# Substitutions in a nanobody against Hfq

The target is the RNA-binding protein Hfq from Armatimonadota: MNKSPLNLQDMFLNQVRKENIGVTIYLIGGVQLRGHVRGFDAFTILLESVGKPTQLVYKHAVTSIVPARPVPNFYSEVHRELSGEKLEREQQPASTTTSQS

The starting nanobody, numbered sequentially along its chain: QVQLVESGGGSAQPGGSLRLSCAVSGSLNGALAYGWFRQAPGKQRELVARIIAGVGETNYADSVKGRFTISRDNGWNTVYLQSNSLKPEDSAVYYCNVIFLNFNGPPLKFYWGQGTQVTVSS

Modelled complex:
Amino acid sequence: MNKSPLNLQDMFLNQVRKENIGVTIYLIGGVQLRGHVRGFDAFTILLESVGKPTQLVYKHAVTSIVPARPVPNFYSEVHRELSGEKLEREQQPASTTTSQS
Amino acid sequence: QVQLVESGGGSAQPGGSLRLSCAVSGSLNGALAYGWFRQAPGKQRELVARIIAGVGETNYADSVKGRFTISRDNGWNTVYLQSNSLKPEDSAVYYCNVIFLNFNGPPLKFYWGQGTQVTVSS
Repeated sequence: MNKSPLNLQDMFLNQVRKENIGVTIYLIGGVQLRGHVRGFDAFTILLESVGKPTQLVYKHAVTSIVPARPVPNFYSEVHRELSGEKLEREQQPASTTTSQS
Repeated sequence: QVQLVESGGGSAQPGGSLRLSCAVSGSLNGALAYGWFRQAPGKQRELVARIIAGVGETNYADSVKGRFTISRDNGWNTVYLQSNSLKPEDSAVYYCNVIFLNFNGPPLKFYWGQGTQVTVSS
């Protein structure tokens, strides 16, 4: 069973796709892409943008994805995953954890 | 960039109260959750309280339930921890954080403040 302690990435992507919520994808190096998620798999995101060919975006090049509006039915999943303490061991800040910028 | 600055720490008597504030600046779009953690000497940092962005659902460590309340302003620019009925066991450095969804590396990215000391006399 290849179940991650958190499936929030896939839940987020699926919800913005289903609800047709626009997103801004921030890439390594500061490039920003705007559009709508039309699909995704374990490694890639299919992004449709107005006036541009549909782009295949590799997840490993993505730093963050910001939705244009609150994503319905997502934040309860965030609450469930975080309140279950399932992430605390993997994401538990150690005394040596540094701020990332 | 996200920056967090805690304030409101200090000394209190047992049974007293302190209100901690966390000023959050920078790009806040996409934040998933805000939290308060604490670390006493010789112990690991532990979750105290968390509030989920969007709907504002909260989560508390058992040791603070009924005594501490996490809240925020309308713009999510300041997150608070109202700490009542303080005990010597609550003495620690308190850190606020914000959590974003991360696609490059671990699934979540945590940003931390510098911390504010809370000391409750024994």

All structures and outcomes here are computational predictions and may differ from real binding.

## N104G

The binder's Asn104, in CDR3, grazes target Ile28, His60 and Val62. How does N104G affect predicted binding strength against the reference, the best design so far and here the starting one?

It decreases, and the variant has no reliable pose. Such light contacts hardly explain this, though glycine may make the loop too flexible.

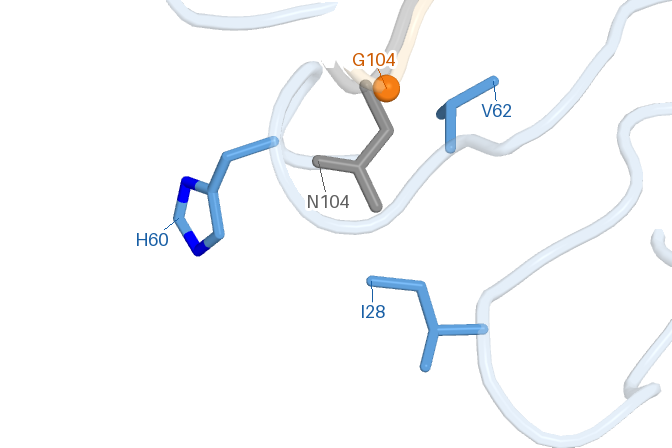
N104G beside target Ile28, His60 and Val62, with the old side chain gray, the new one orange and target residues blue. These views use one predicted model apiece and draw its polar contacts as dashes; only those that persist from model to model count as bonds in the text.

## I52V + F103V

The binder's Ile52, in CDR2, rests against target Tyr75, Val78 and His79, while its Phe103, in CDR3, meets target Gln9, Leu13, Val62 and Ile65. Is I52V + F103V predicted to hold the target more firmly than the reference?

No, far less firmly, with no convincing placement. Both substitutions shrink hydrophobic side chains and probably leave gaps, but their effects cannot be separated.

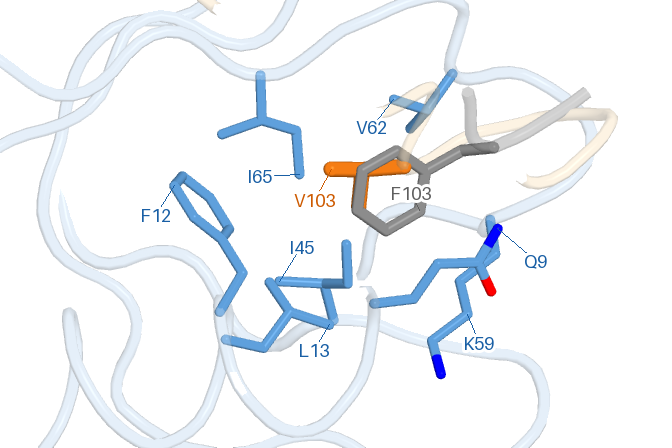
F103V laid onto the earlier pose, near target Gln9, Phe12, Leu13, Val62 and Ile65.

## E57T

In CDR2, the binder's Glu57 lies against target His79. Does E57T give a stronger predicted binder, a weaker one, or no change?

A weaker one, whose position on the target is uncertain. Short, branched threonine may fit poorly against the histidine.

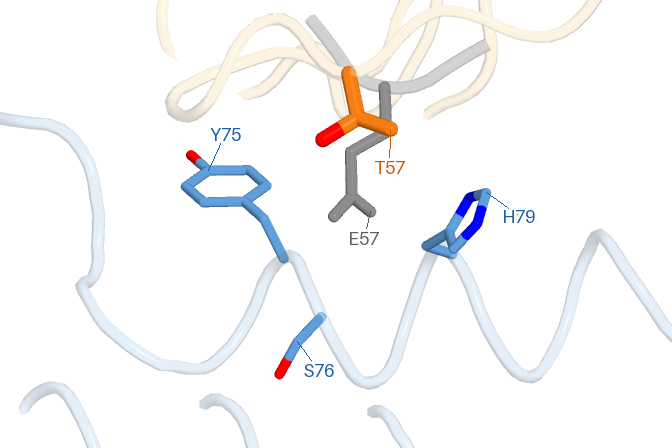
E57T beside target Tyr75, Ser76 and His79.

## L108V

The binder's Leu108, in CDR3, contacts target Leu87. Is it true that L108V would outperform the reference in predicted binding?

No, it would underperform badly, and no dependable pose emerges. Valine is also hydrophobic, but may be too short to reach the target's leucine.

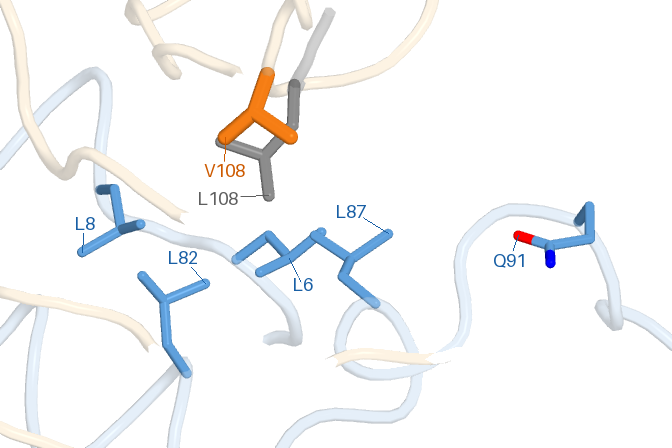
L108V among target Leu6, Leu8, Leu82, Leu87 and Gln91.

## F103H

The binder's Phe103 sits against target Gln9, Leu13, Val62 and Ile65. Does F103H raise, lower or preserve predicted binding?

It lowers it sharply, leaving the pose unresolved. Histidine keeps a ring, but a smaller, polar one that probably suits this largely hydrophobic patch poorly.

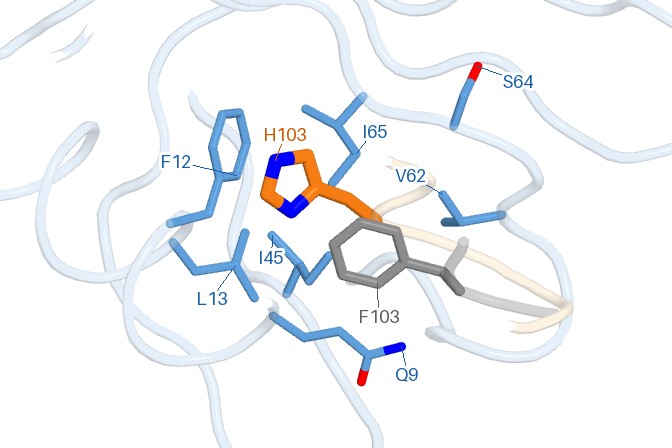
F103H laid onto the earlier pose, near target Gln9, Leu13, Val62 and Ile65.

## E57P

The binder's Glu57 leans on target His79. With E57P, is predicted binding tightened or loosened?

Seemingly neither, so the reference stays. Proline keeps the His79 contact, while the pose shifts and binder Arg50 loses its hydrogen bond to the backbone of target Leu82. The negative charge appears dispensable here, though the contacts do not explain why proline fares better than threonine.

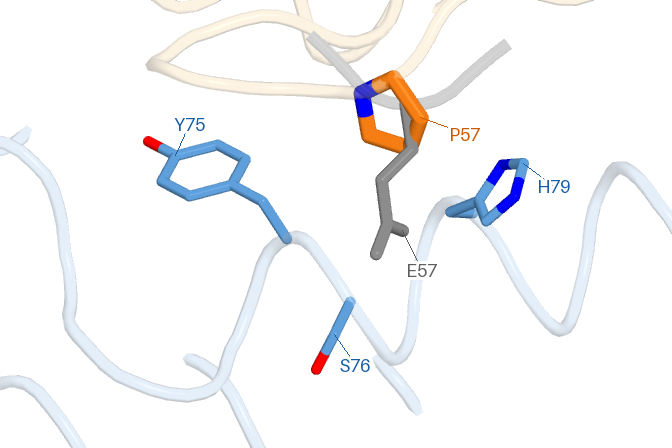
E57P near target Tyr75, Ser76 and His79.

## N59D + F110E

The binder's Asn59, in CDR2, only brushes target His79 and Ser83, and its Phe110, in CDR3, rests on target Gln91. What does N59D + F110E do to predicted binding strength?

It increases, and both substitutions enter the reference. In a shifted pose, Asp59 presses against His79 and hydrogen-bonds to it and Ser83, while Glu110 just reaches target Gln92. Aspartate is a good acceptor for those side chains, but neither substitution can be credited alone.

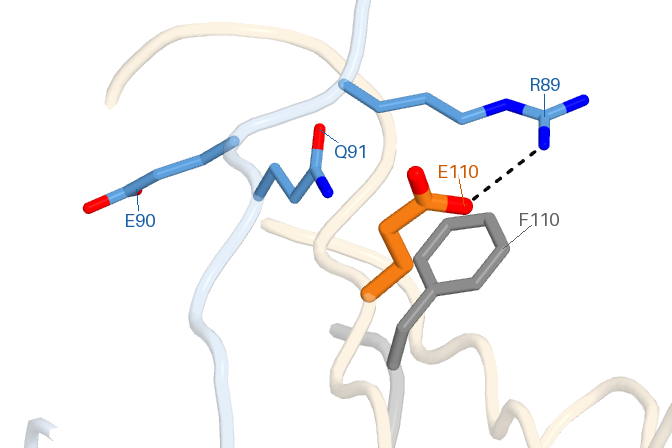
F110E beside target Arg89, Glu90 and Gln91.

## G30N

The binder's Gly30, in CDR1, makes only slight contact with target Val66. Is G30N expected to bind more firmly than the reference?

Yes, far more firmly, and it is carried forward. Asn30 settles against target Ser64 and hydrogen-bonds to the backbone of target Ile65. Its amide probably anchors CDR1 to this strand, outweighing the loss of binder Arg50's hydrogen bond to target Leu82.

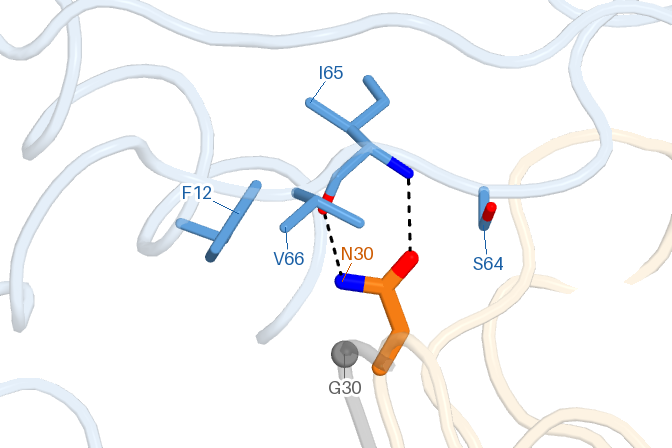
G30N beside target Phe12, Ser64, Ile65 and Val66.

## N29Q + F103Y

The binder's Asn29, in CDR1, hydrogen-bonds to target Ser64 and lies against it and Val66. Binder Phe103 now contacts target Phe12 as well as Gln9, Leu13, Val62 and Ile65. Is N29Q + F103Y a stronger predicted binder, a weaker one, or unchanged?

Much weaker. The pose moves, and Gln29 loses Ser64 and only skims Val66. Tyr103 gives up Phe12 and Leu13 while gaining target Lys59. Either the longer amide or the added hydroxyl could be responsible.

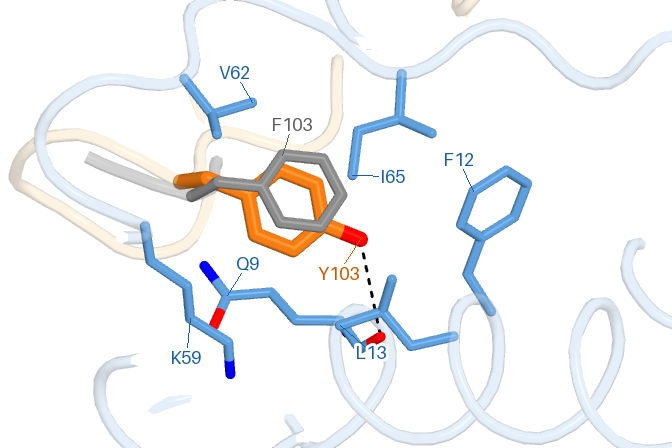
F103Y among target Gln9, Phe12, Leu13, Lys59, Val62 and Ile65.

## N29H

The binder's Asn29 touches target Val66 and hydrogen-bonds to Ser64. Is it true that N29H would beat the reference in predicted binding?

No, it would fall short. His29 contacts target Tyr26 and Val66 but loses Ser64, and a new hydrogen bond from binder Gly105's backbone to target Gln9 does not compensate. As with glutamine, the larger side chain seems unable to make asparagine's bond.

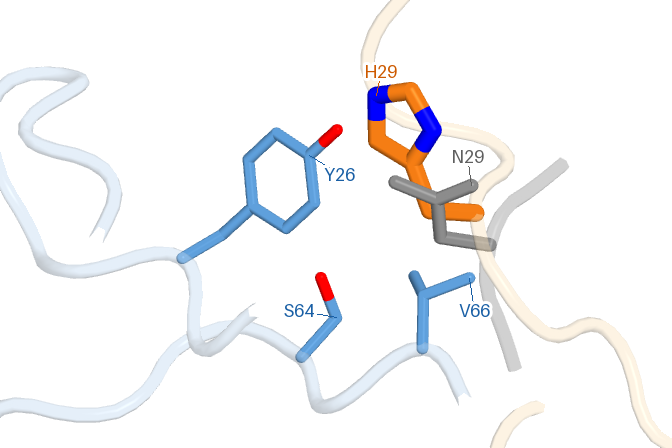
N29H beside target Tyr26, Ser64 and Val66.

## A31L

The binder's Ala31, in CDR1, scarcely reaches target Tyr75. Does A31L raise, lower or preserve predicted binding?

It raises it, and the variant becomes the reference. Leu31 touches Tyr75 just as lightly, so the contacts do not explain the gain.

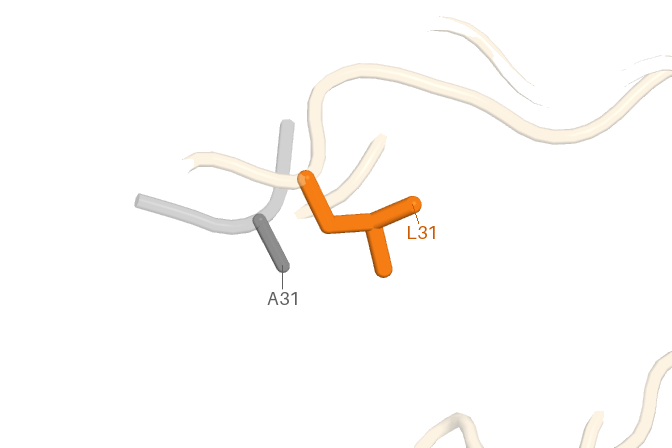
A31L, with no target residue close enough to be drawn.

## F103N + L108E

The binder's Phe103 fills the patch around target Phe12, Leu13, Val62 and Ile65. Its Leu108 now rests on target Leu87 and Arg89, with a backbone hydrogen bond to Glu90. Does F103N + L108E tighten or loosen predicted binding?

It loosens it greatly, by the look of it, and no trustworthy pose remains. Both substitutions put polar groups at hydrophobic contacts, and either could account for the loss.

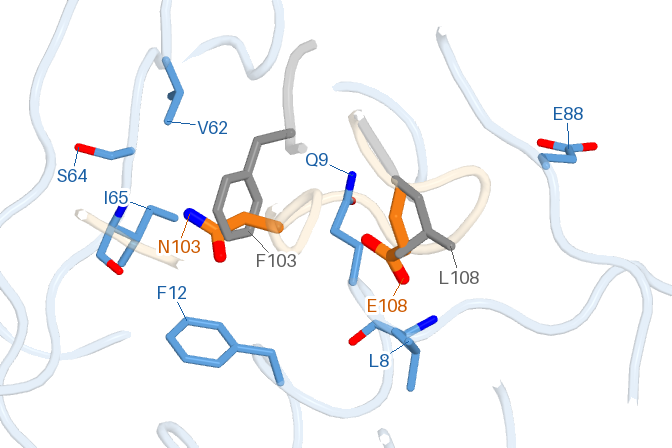
F103N + L108E laid onto the earlier pose, near target Leu8, Phe12, Val62, Ile65 and Glu88.

## F103Y

The binder's Phe103 nestles among target Gln9, Phe12, Leu13, Val62 and Ile65. What is the impact of F103Y alone on predicted binding strength?

It drops steeply, and the variant cannot be placed with confidence. Tyrosine adds only a hydroxyl, suggesting that the site lacks room or a partner for it.

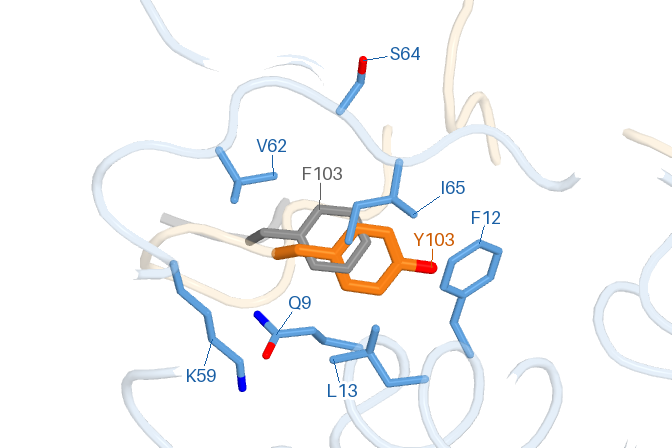
F103Y laid onto the earlier pose, near target Phe12, Leu13, Lys59, Val62 and Ile65.

## Y111E

The binder's Tyr111, in CDR3, lies along target Gln92 and Ala94. Is Y111E predicted to grip the target more firmly than the reference?

No, about as firmly, and tyrosine is kept. The pose shifts and Glu111 makes no lasting target contact, so the ring's contacts probably contribute little.

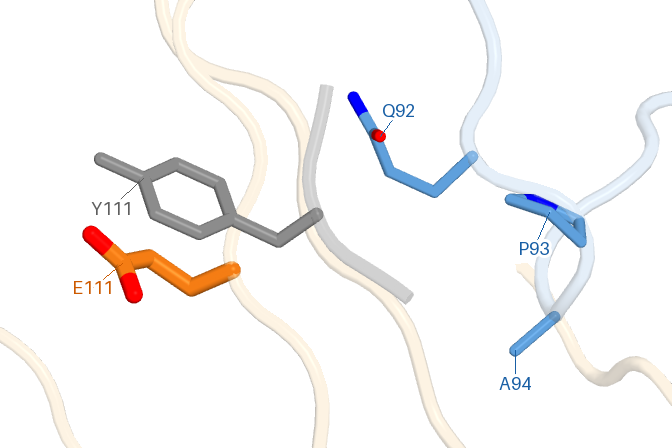
Y111E beside target Gln92, Pro93 and Ala94.

## N30I

The binder's Asn30 contacts target Ser64 and hydrogen-bonds to the Ile65 backbone. Does N30I make a stronger predicted binder, a weaker one, or no difference?

A far weaker one. Ile30 meets target Phe12 and Pro67 instead, and binder Asn29 loses its hold on target Ser64 and Val66. Isoleucine's side chain cannot hydrogen-bond, which probably releases this stretch of CDR1 from the strand.

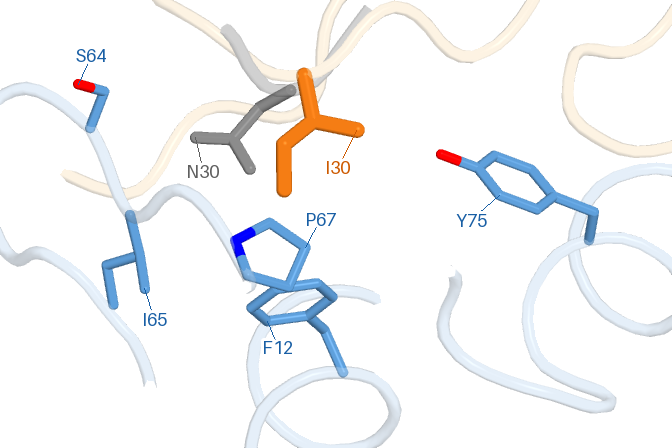
N30I among target Phe12, Ser64, Ile65, Pro67 and Tyr75.

## F103R

The binder's Phe103 touches target Gln9 and the nonpolar Phe12, Leu13, Val62 and Ile65. Is it true that F103R would outdo the reference in predicted binding?

No, it would do far worse, with no settled pose. Burying arginine's charge among these side chains is likely to be costly.

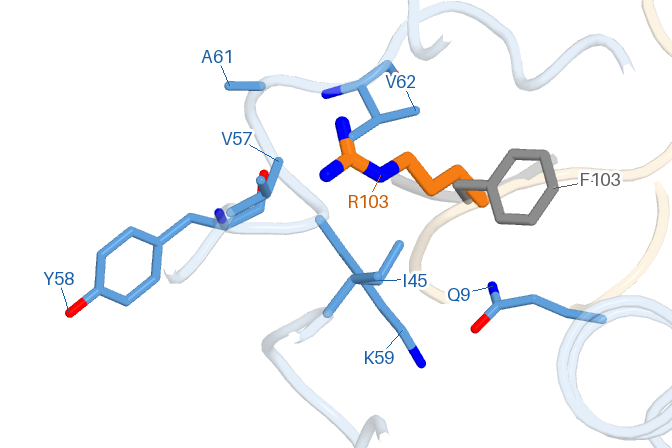
F103R laid onto the earlier pose, near target Gln9, Ile45, Lys59 and Val62.

## E110N

In the current reference, binder Glu110 forms a salt bridge with target Arg89, contacts and hydrogen-bonds to Gln91, and pairs its backbone with those of Glu90 and Gln92. Does E110N raise, lower or preserve predicted binding?

It lowers it greatly, and the pose becomes doubtful. Shorter, neutral asparagine cannot form the salt bridge, which may help hold the two backbones together.

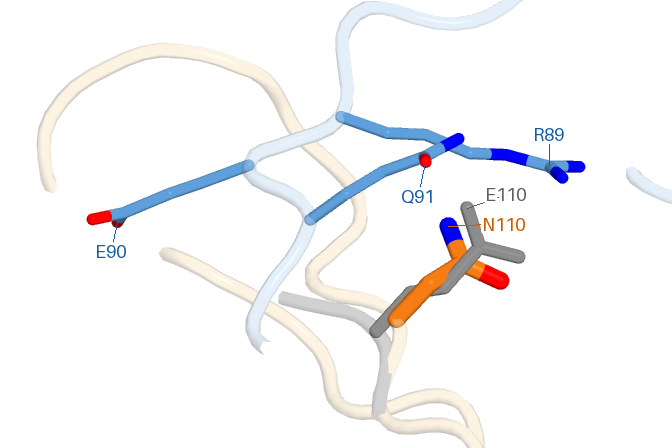
E110N laid onto the earlier pose, beside target Arg89, Glu90 and Gln91.

## F103S

The ring of binder Phe103 covers target Gln9, Phe12, Leu13, Val62 and Ile65. With F103S, does predicted binding tighten or loosen?

It appears to loosen greatly, with no credible placement. Small, polar serine presumably leaves the hydrophobic patch unfilled.

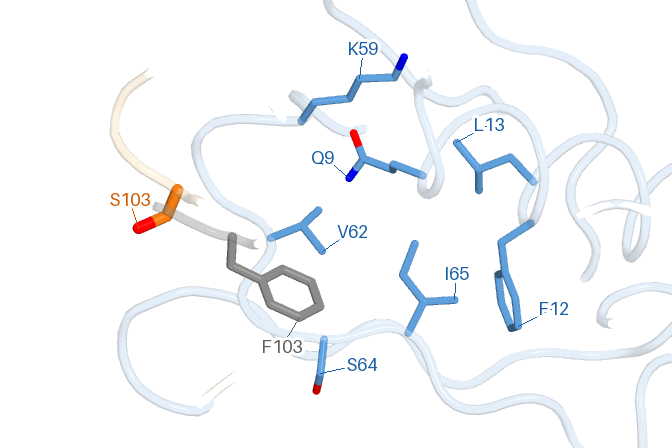
F103S among target Gln9, Phe12, Leu13, Val62 and Ile65.

## N30V + E57Y

The binder's Asn30 sits by target Ser64 and bonds to the Ile65 backbone, while its Glu57 now both contacts and hydrogen-bonds to target His79. How does N30V + E57Y affect predicted binding strength?

It decreases greatly. In a shifted pose, Val30 meets target Phe12, and Tyr57 lies against target Tyr75, Ser76 and His79 without the hydrogen bond. Binder Pro107 gains contact with target Gln9, but binder Asn29 loses target Ser64 and Val66. The resemblance to N30I points toward position 30, although Tyr57 may contribute.

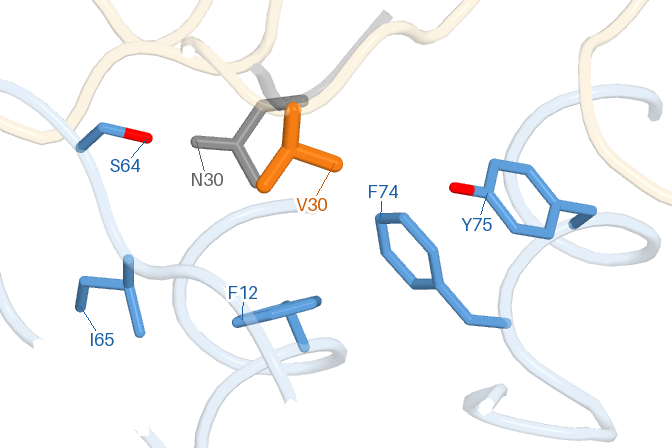
N30V among target Phe12, Ser64, Ile65, Phe74 and Tyr75.

## What does this target want from a binder?

The best design carries G30N + A31L + N59D + F110E. It is predicted to bind far better than the start, with a confidently modelled interface.

Its sequence: QVQLVESGGGSAQPGGSLRLSCAVSGSLNNLLAYGWFRQAPGKQRELVARIIAGVGETDYADSVKGRFTISRDNGWNTVYLQSNSLKPEDSAVYYCNVIFLNFNGPPLKEYWGQGTQVTVSS

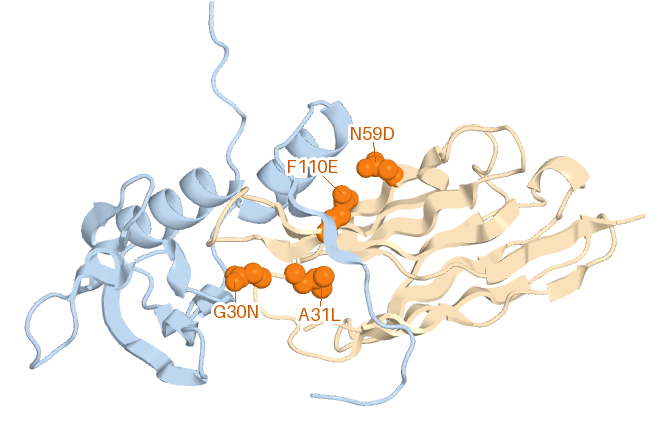
The whole final complex, with the target pale blue, the binder pale orange and side chains that differ from the start as orange spheres.

In CDR3, the predictions favor phenylalanine at 103, against target Phe12, Leu13, Val62 and Ile65, with Asn104 beside target His60. They also favor leucine at 108 against target Leu87 and glutamate at 110 opposite target Arg89, where the binder's backbone pairs with the target's. Position 111 appears more forgiving.

In CDR1, they favor asparagines at 29 and 30, hydrogen-bonding to target Ser64 and the Ile65 backbone, and leucine at 31 for reasons the contacts leave open. In CDR2, the best design sets Ile52 against the target helix bearing Tyr75, Val78 and His79, with Glu57 and Asp59 bonding to His79, though Ile52 and Asp59 are never tested alone.

The predictions disfavor smaller, polar or charged replacements for binder Phe103, even tyrosine. They also argue against glycine at 104, threonine at 57, shortening Leu108, neutral asparagine at 110, bulkier side chains at 29, and trading Asn30's hydrogen bond for hydrophobic contact.